Side-chain changes in a minibinder against a Parcubacteria four-helix bundle protein

The surface covered by the binder lay mainly along one helix of the target, a four-helix bundle protein from an unclassified member of the Parcubacteria group. Lysines and arginines bordered a strip of uncharged side chains there. All structures and outcomes here were computed rather than measured, with each effect judged by comparing how the predicted interfaces scored.

Target sequence: MPYNQKYSNNYFPKKPVKTFQDLEIYQKALEASVAVANNLMKKEKTEKDEQEAEAAELIRHNMLPCALGLPHLIAEAHSYRFGAGTDCLVLLEKVMVNCNKMVVYIEQVRDICQIGLEHEFFEELIKKYLYIRRKTLNLQRVWKKYIEHPDVPLQKLPLR

Starting binder, 63 residues long: SAEEELDELLFDFVGASEDEEKDILIEMMRLVKRHPEFEEEVMKYLESAADSEDFIEDVYRAA

Predicted complex (target, then binder):
Amino acid sequence: MPYNQKYSNNYFPKKPVKTFQDLEIYQKALEASVAVANNLMKKEKTEKDEQEAEAAELIRHNMLPCALGLPHLIAEAHSYRFGAGTDCLVLLEKVMVNCNKMVVYIEQVRDICQIGLEHEFFEELIKKYLYIRRKTLNLQRVWKKYIEHPDVPLQKLPLR
Amino acid sequence: SAEEELDELLFDFVGASEDEEKDILIEMMRLVKRHPEFEEEVMKYLESAADSEDFIEDVYRAA
């Protein structure tokens, strides 16, 4: 019987995450990095002055490694989640810091680089990084709880 | 036990999609009403997910 009496509304318990690819924050970070690479790296050969072109190139140069690295940090954090110490928590903190950096980079691209994308594109991409940040914070809190109290019965999660 | 119920809700919450989060937070608040010692912990998650005071009020009202 699939019904769970704990959840009277639209939600049923899900299977445990089995690999880093199952993490929503990973999927969203990968998706966002593709959007950055495909849409925000264009060099506009327009009539921009030399100073604007130089600033735009610096922003792109710093933004792309940050975007591409974020799914890697998430995968790395997941790999250490059952290891000794708190390395996974430190890596999740770095994920959140890099989400903040991405918001700044995207705002700079929007306001400086004149790449002709709709304002909504930038807003939705910013929302995606802020979503990744808050989900990462919640994941960090849960992982911290079980690192500090390892006798919590994780067996309920793998029963399926 | 009550702690096992909270743990199950927490695992469900961190794995949930955005549209599932509110229902799980409501269930956490129902648990808080039965077990007030969990309020501080649950509030951290509620505050993290809330985009407005209206969201928080909706969860309290539904619980």

At the start, binder residues F11, F13 and V14 in helix 1 and Y45 in helix 3 together covered the target's N138, L139, V142 and Y146. Around them, the binder's D7 and E41 formed salt bridges with target K145, and its E21 with target R134 and K135. Each variant was made from the best design so far, called the reference, and compared with it. Every change was in the binder.

The first variant, D12R in helix 1, scored about level with the starting design. Neither the aspartate nor the arginine held a steady contact with the target, which may be why reversing the charge mattered so little. D12 was kept.

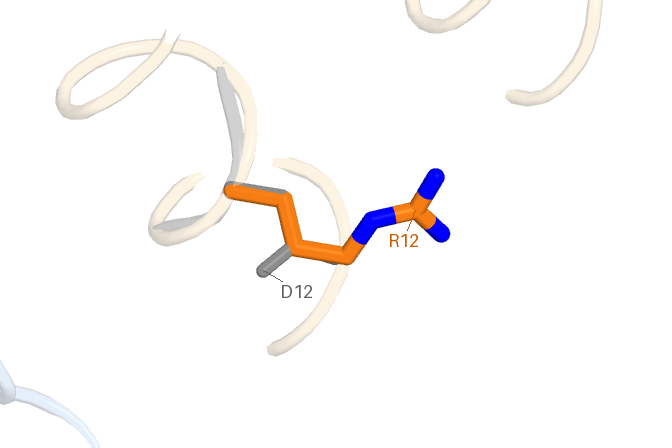
D12R is shown with the old binder laid onto the new pose, the old side chain gray and the new one orange, while target residues, blue in the close-ups, are too distant to be drawn here. Here and below, any dashes link polar atoms that lie close in one sampled model; the text follows the consensus of the predictions, so the two can differ.

K44F, in helix 3, scored above the reference. The lysine had made a backbone hydrogen bond to target R141, whereas the phenylalanine rested against both L137 and R141. A ring can cover a leucine and the hydrocarbon stem of an arginine, a plausible source of the gain, although contacts also appeared elsewhere, including binder D12 with target Y11 and binder S48 with target R134. This variant became the reference.

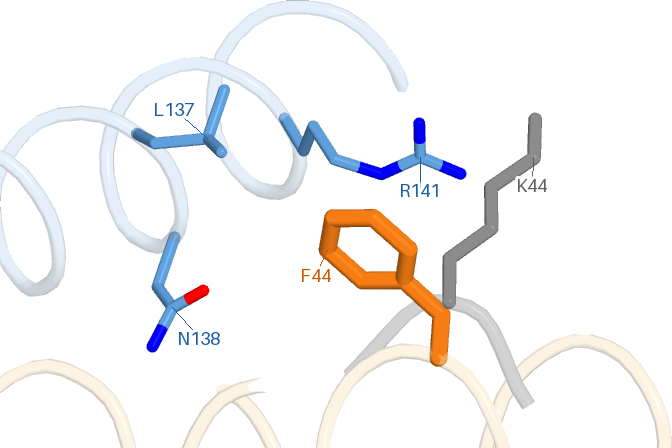
K44F is shown with target L137, N138 and R141.

At the same position, F44W scored above the new reference. Tryptophan retained the contacts with target L137 and R141 and reached N138 as well. The binder shifted, and its D12 and E20 let go of target Y11 and K14, so the broader ring seems to have been worth more than those contacts. W44 was carried forward.

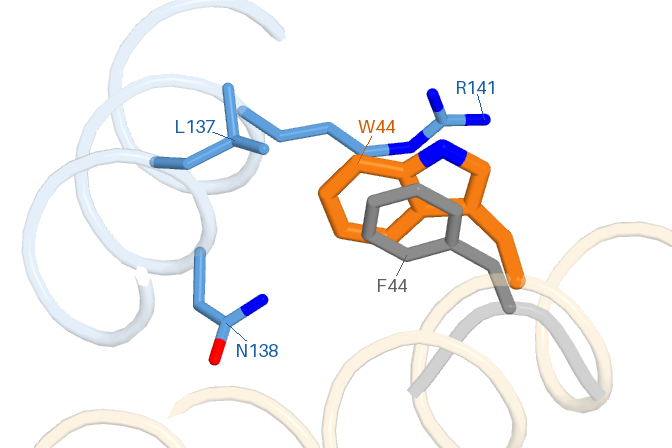
F44W is shown with target L137, N138 and R141.

With F13L in helix 1, the design scored below the reference. The backbone hydrogen bond to target K135 survived, but leucine did not lie against target N138 as the ring had. The binder also moved, separating its S48 from target R134. A flat aromatic face probably suited the flat amide of asparagine better, and F13 stayed.

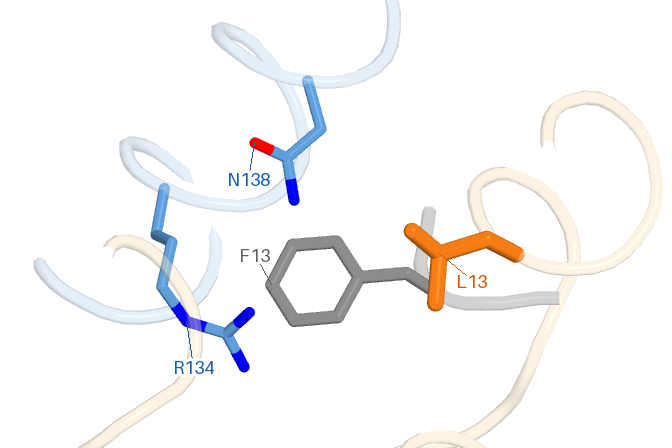
F13L appears beside target R134 and N138.

Y45F, in helix 3, scored much the same as the reference. Phenylalanine touched target N138, R141 and V142 just as tyrosine had, suggesting that the ring did the work and the hydroxyl was dispensable. The reference kept Y45.

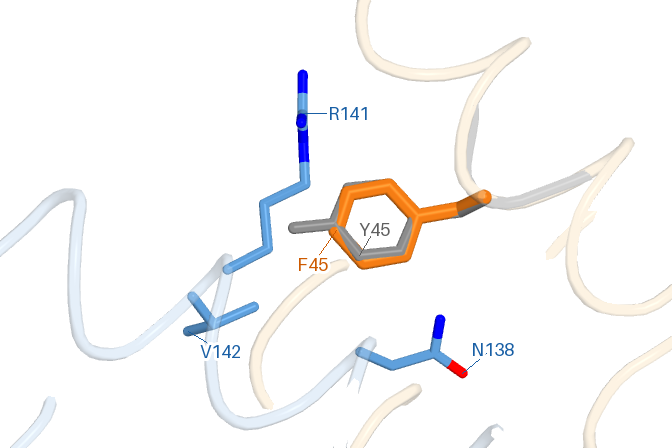
Y45F is shown with target N138, R141 and V142, with the old binder laid onto the new pose.

Shortening an acid in helix 2 through E21D gave a variant that scored below the reference. Glutamate had formed salt bridges with both R134 and K135 of the target; aspartate kept only the K135 bridge and added a hydrogen bond to target Y131. As the binder shifted, it gained some contacts, but its F11 left target V142, and its V14 and W44 left target N138. The longer side chain probably reached both charges without disturbing this central packing. E21 was retained.

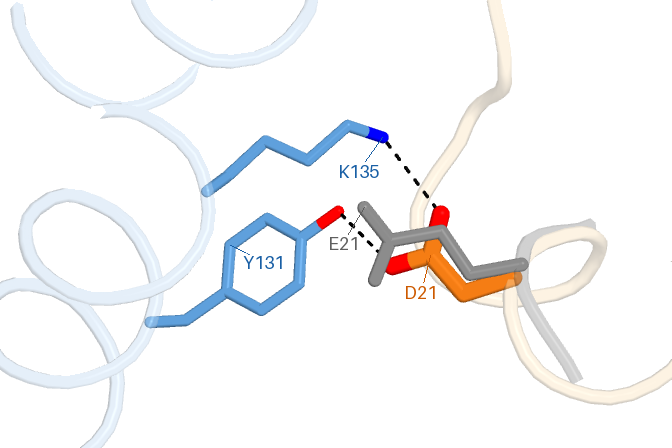
E21D is shown with target Y131 and K135, with the old binder superimposed on the new pose.

A16L, in the loop after helix 1, scored far below the reference and was dropped. Leucine preserved the backbone hydrogen bond to target K135 but added no contact, while the binder moved and its S48 lost touch with target R134. The loop may have had little room for bulk, though the contacts alone did not explain so large a fall.

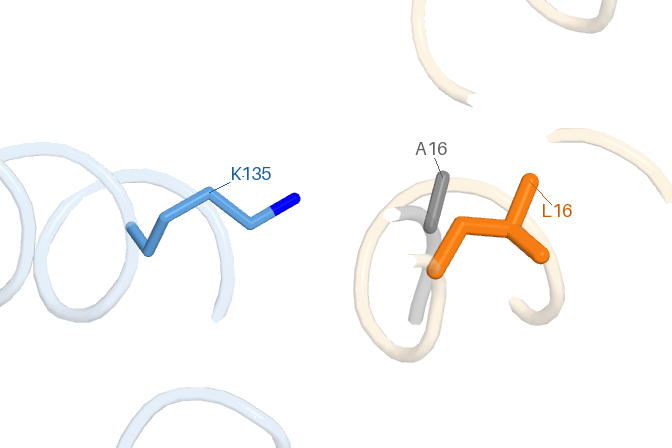
A16L appears beside target K135.

Back in helix 3, Y45H scored below the reference. Histidine still lay against target N138 and R141, and even hydrogen-bonded to N138, but it no longer reached V142. In the shifted complex, binder E41 traded target K145 for R141, and binder W44 lost target N138. The smaller, more polar ring seemed a poorer cover for this partly hydrophobic patch, and Y45 remained.

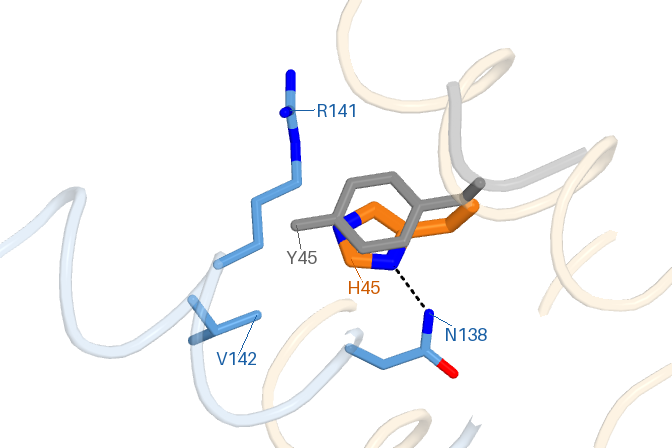
Y45H is shown with target N138, R141 and V142.

Near the start of helix 1, E3D scored on a par with the reference and was not adopted. The glutamate's salt bridge to target K145 disappeared, and aspartate found no lasting partner. That bridge was apparently expendable, perhaps because other binder acids also paired with the same lysine.

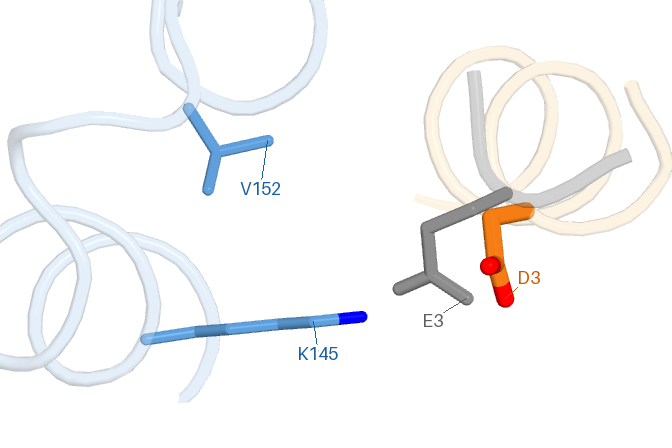
E3D appears with target K145 and V152.

One residue along, E4D also scored about even. Although binder E4 had leaned on target K156 in the starting design, it had no stable contact in the current reference, and neither did aspartate. New contacts from binder E5 and D12 to target K6 and Y11, respectively, brought no clear benefit, so E4 stayed.

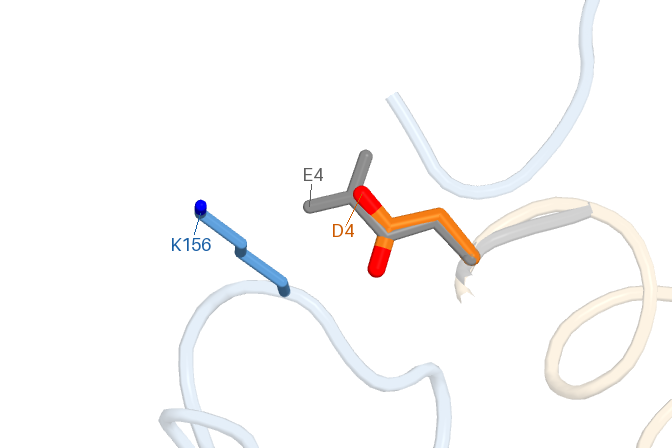
E4D is shown with target K156, with the old binder laid onto the new pose.

The Y45L variant scored far below the reference and was discarded. Of the tyrosine's partners on the target, leucine kept N138 but lost R141 and V142. Together with the phenylalanine and histidine variants, this suggested that position 45 needed a large aromatic ring to span the patch, and that hydrophobicity alone was not enough.

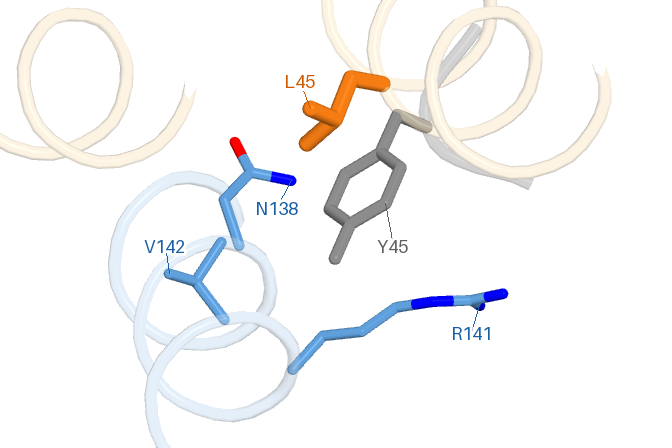
Y45L is shown with target N138, R141 and V142.

Placing a ring in the loop with A16F produced a design that scored far below the reference. Phenylalanine settled against target K14, V17 and D22, but the backbone hydrogen bond to target K135 was gone. As with leucine here, the binder shifted and its S48 parted from target R134, so both bulky residues may have pushed it out of a better seat. A16 was kept.

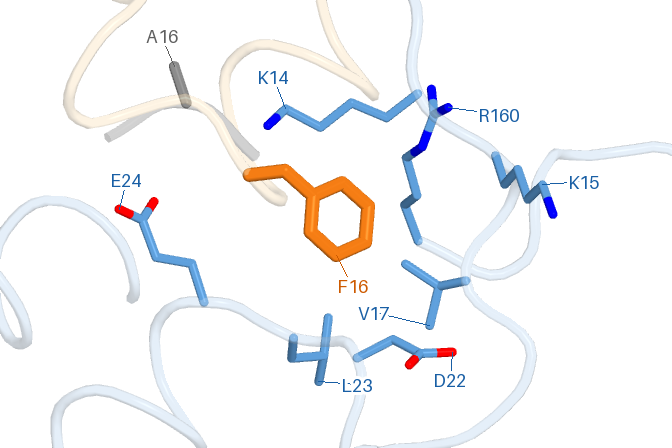
A16F is shown among target K14, K15, V17, D22, L23, E24 and R160.

E4H, in helix 1, scored no differently to speak of. Histidine, like the acids tried there, formed no persistent contact with the target, consistent with a tolerant position at the edge of the interface. The reference was unchanged.

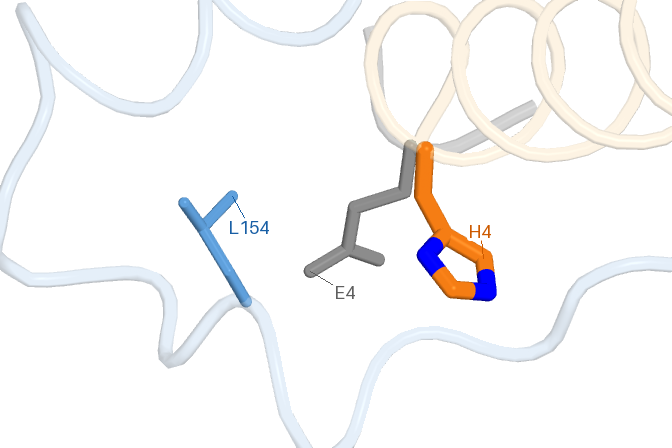
E4H appears with target L154.

In the loop, S17G scored roughly level with the reference. Serine had made a backbone hydrogen bond to target E24, while glycine only grazed target K14, E24 and Y131. Gains elsewhere, such as a salt bridge from binder E8 to target K6, may have offset the loss. S17 remained.

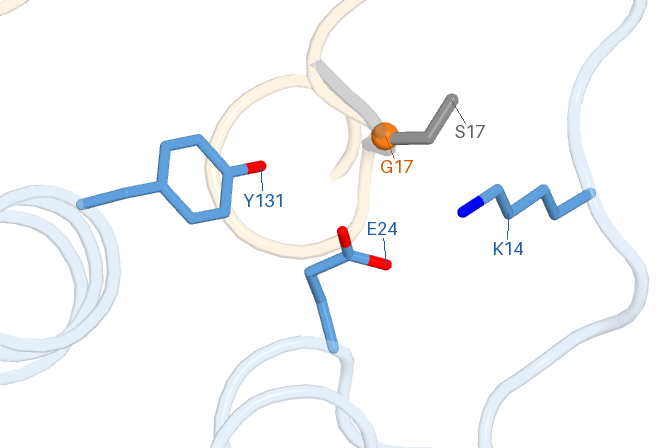
S17G is shown with target K14, E24 and Y131, with the old binder superimposed on the new pose.

The helix 1 change V14L scored below the reference. Leucine met the same target residues as valine, N138, L139 and V142, but nearby binder F11 lost its contact with target V142. The longer side chain may have crowded its neighbor, a cost that new contacts from binder E20 and I24 apparently did not repay. V14 was retained.

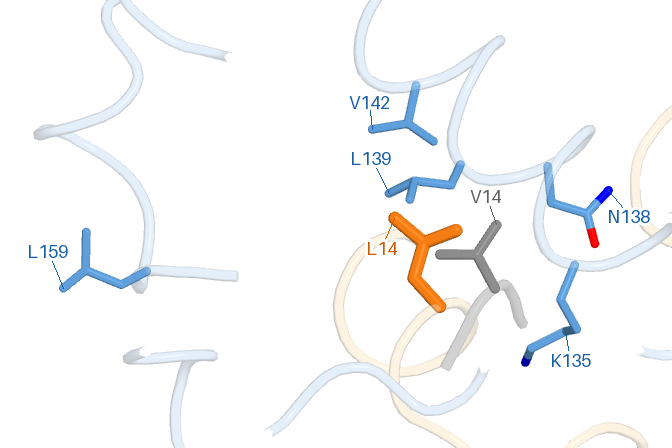
V14L is shown with target K135, N138, L139, V142 and L159.

G15N, at the end of helix 1, scored above the reference. Glycine had merely brushed target L159, whereas asparagine rested on target V17 and hydrogen-bonded to the backbone of target D22 and E24. A side-chain amide pairs well with exposed main-chain groups, and here it probably anchored the binder to another segment of the target. Binder E5 also gained contact with target K6, and binder E8 with target K6 and Y7. The change was kept.

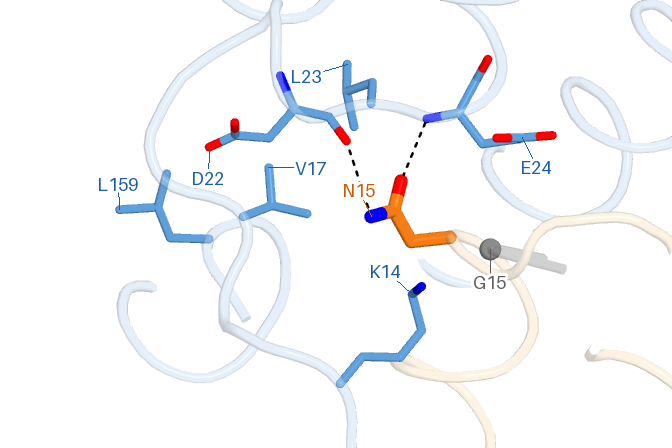
G15N is shown with target K14, V17, D22, L23, E24 and L159.

The best design overall thus carried G15N and K44W, the latter reached by way of phenylalanine. It scored far above the starting design, and its interface was predicted with confidence.

Final binder: SAEEELDELLFDFVNASEDEEKDILIEMMRLVKRHPEFEEEVMWYLESAADSEDFIEDVYRAA

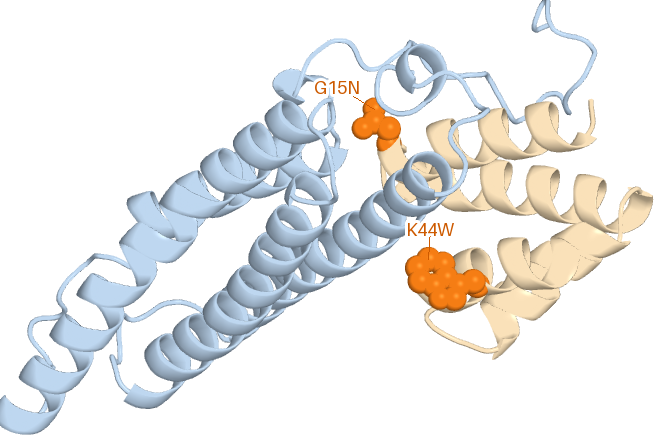
The whole final complex is shown with the target pale blue, the binder pale orange and the side chains changed by G15N and K44W as orange spheres.

The predictions favored a binder that covered the target's L137, N138, R141 and V142 with aromatic rings: tryptophan at binder position 44, tyrosine or phenylalanine at 45, and phenylalanine at 13. They also favored a compact valine at 14 beside binder F11, an asparagine at 15 to engage the target's backbone at D22 and E24, and a glutamate at 21 long enough to reach both target R134 and K135. Binder positions 3, 4, 12 and 17 tolerated the changes tried, although D12 did contact the target in the final complex. The changes to avoid for predicted binding were leucine at 13 or 14, a shorter acid at 21, histidine at 45 and, above all, leucine at 45 or a bulky side chain in place of alanine at 16.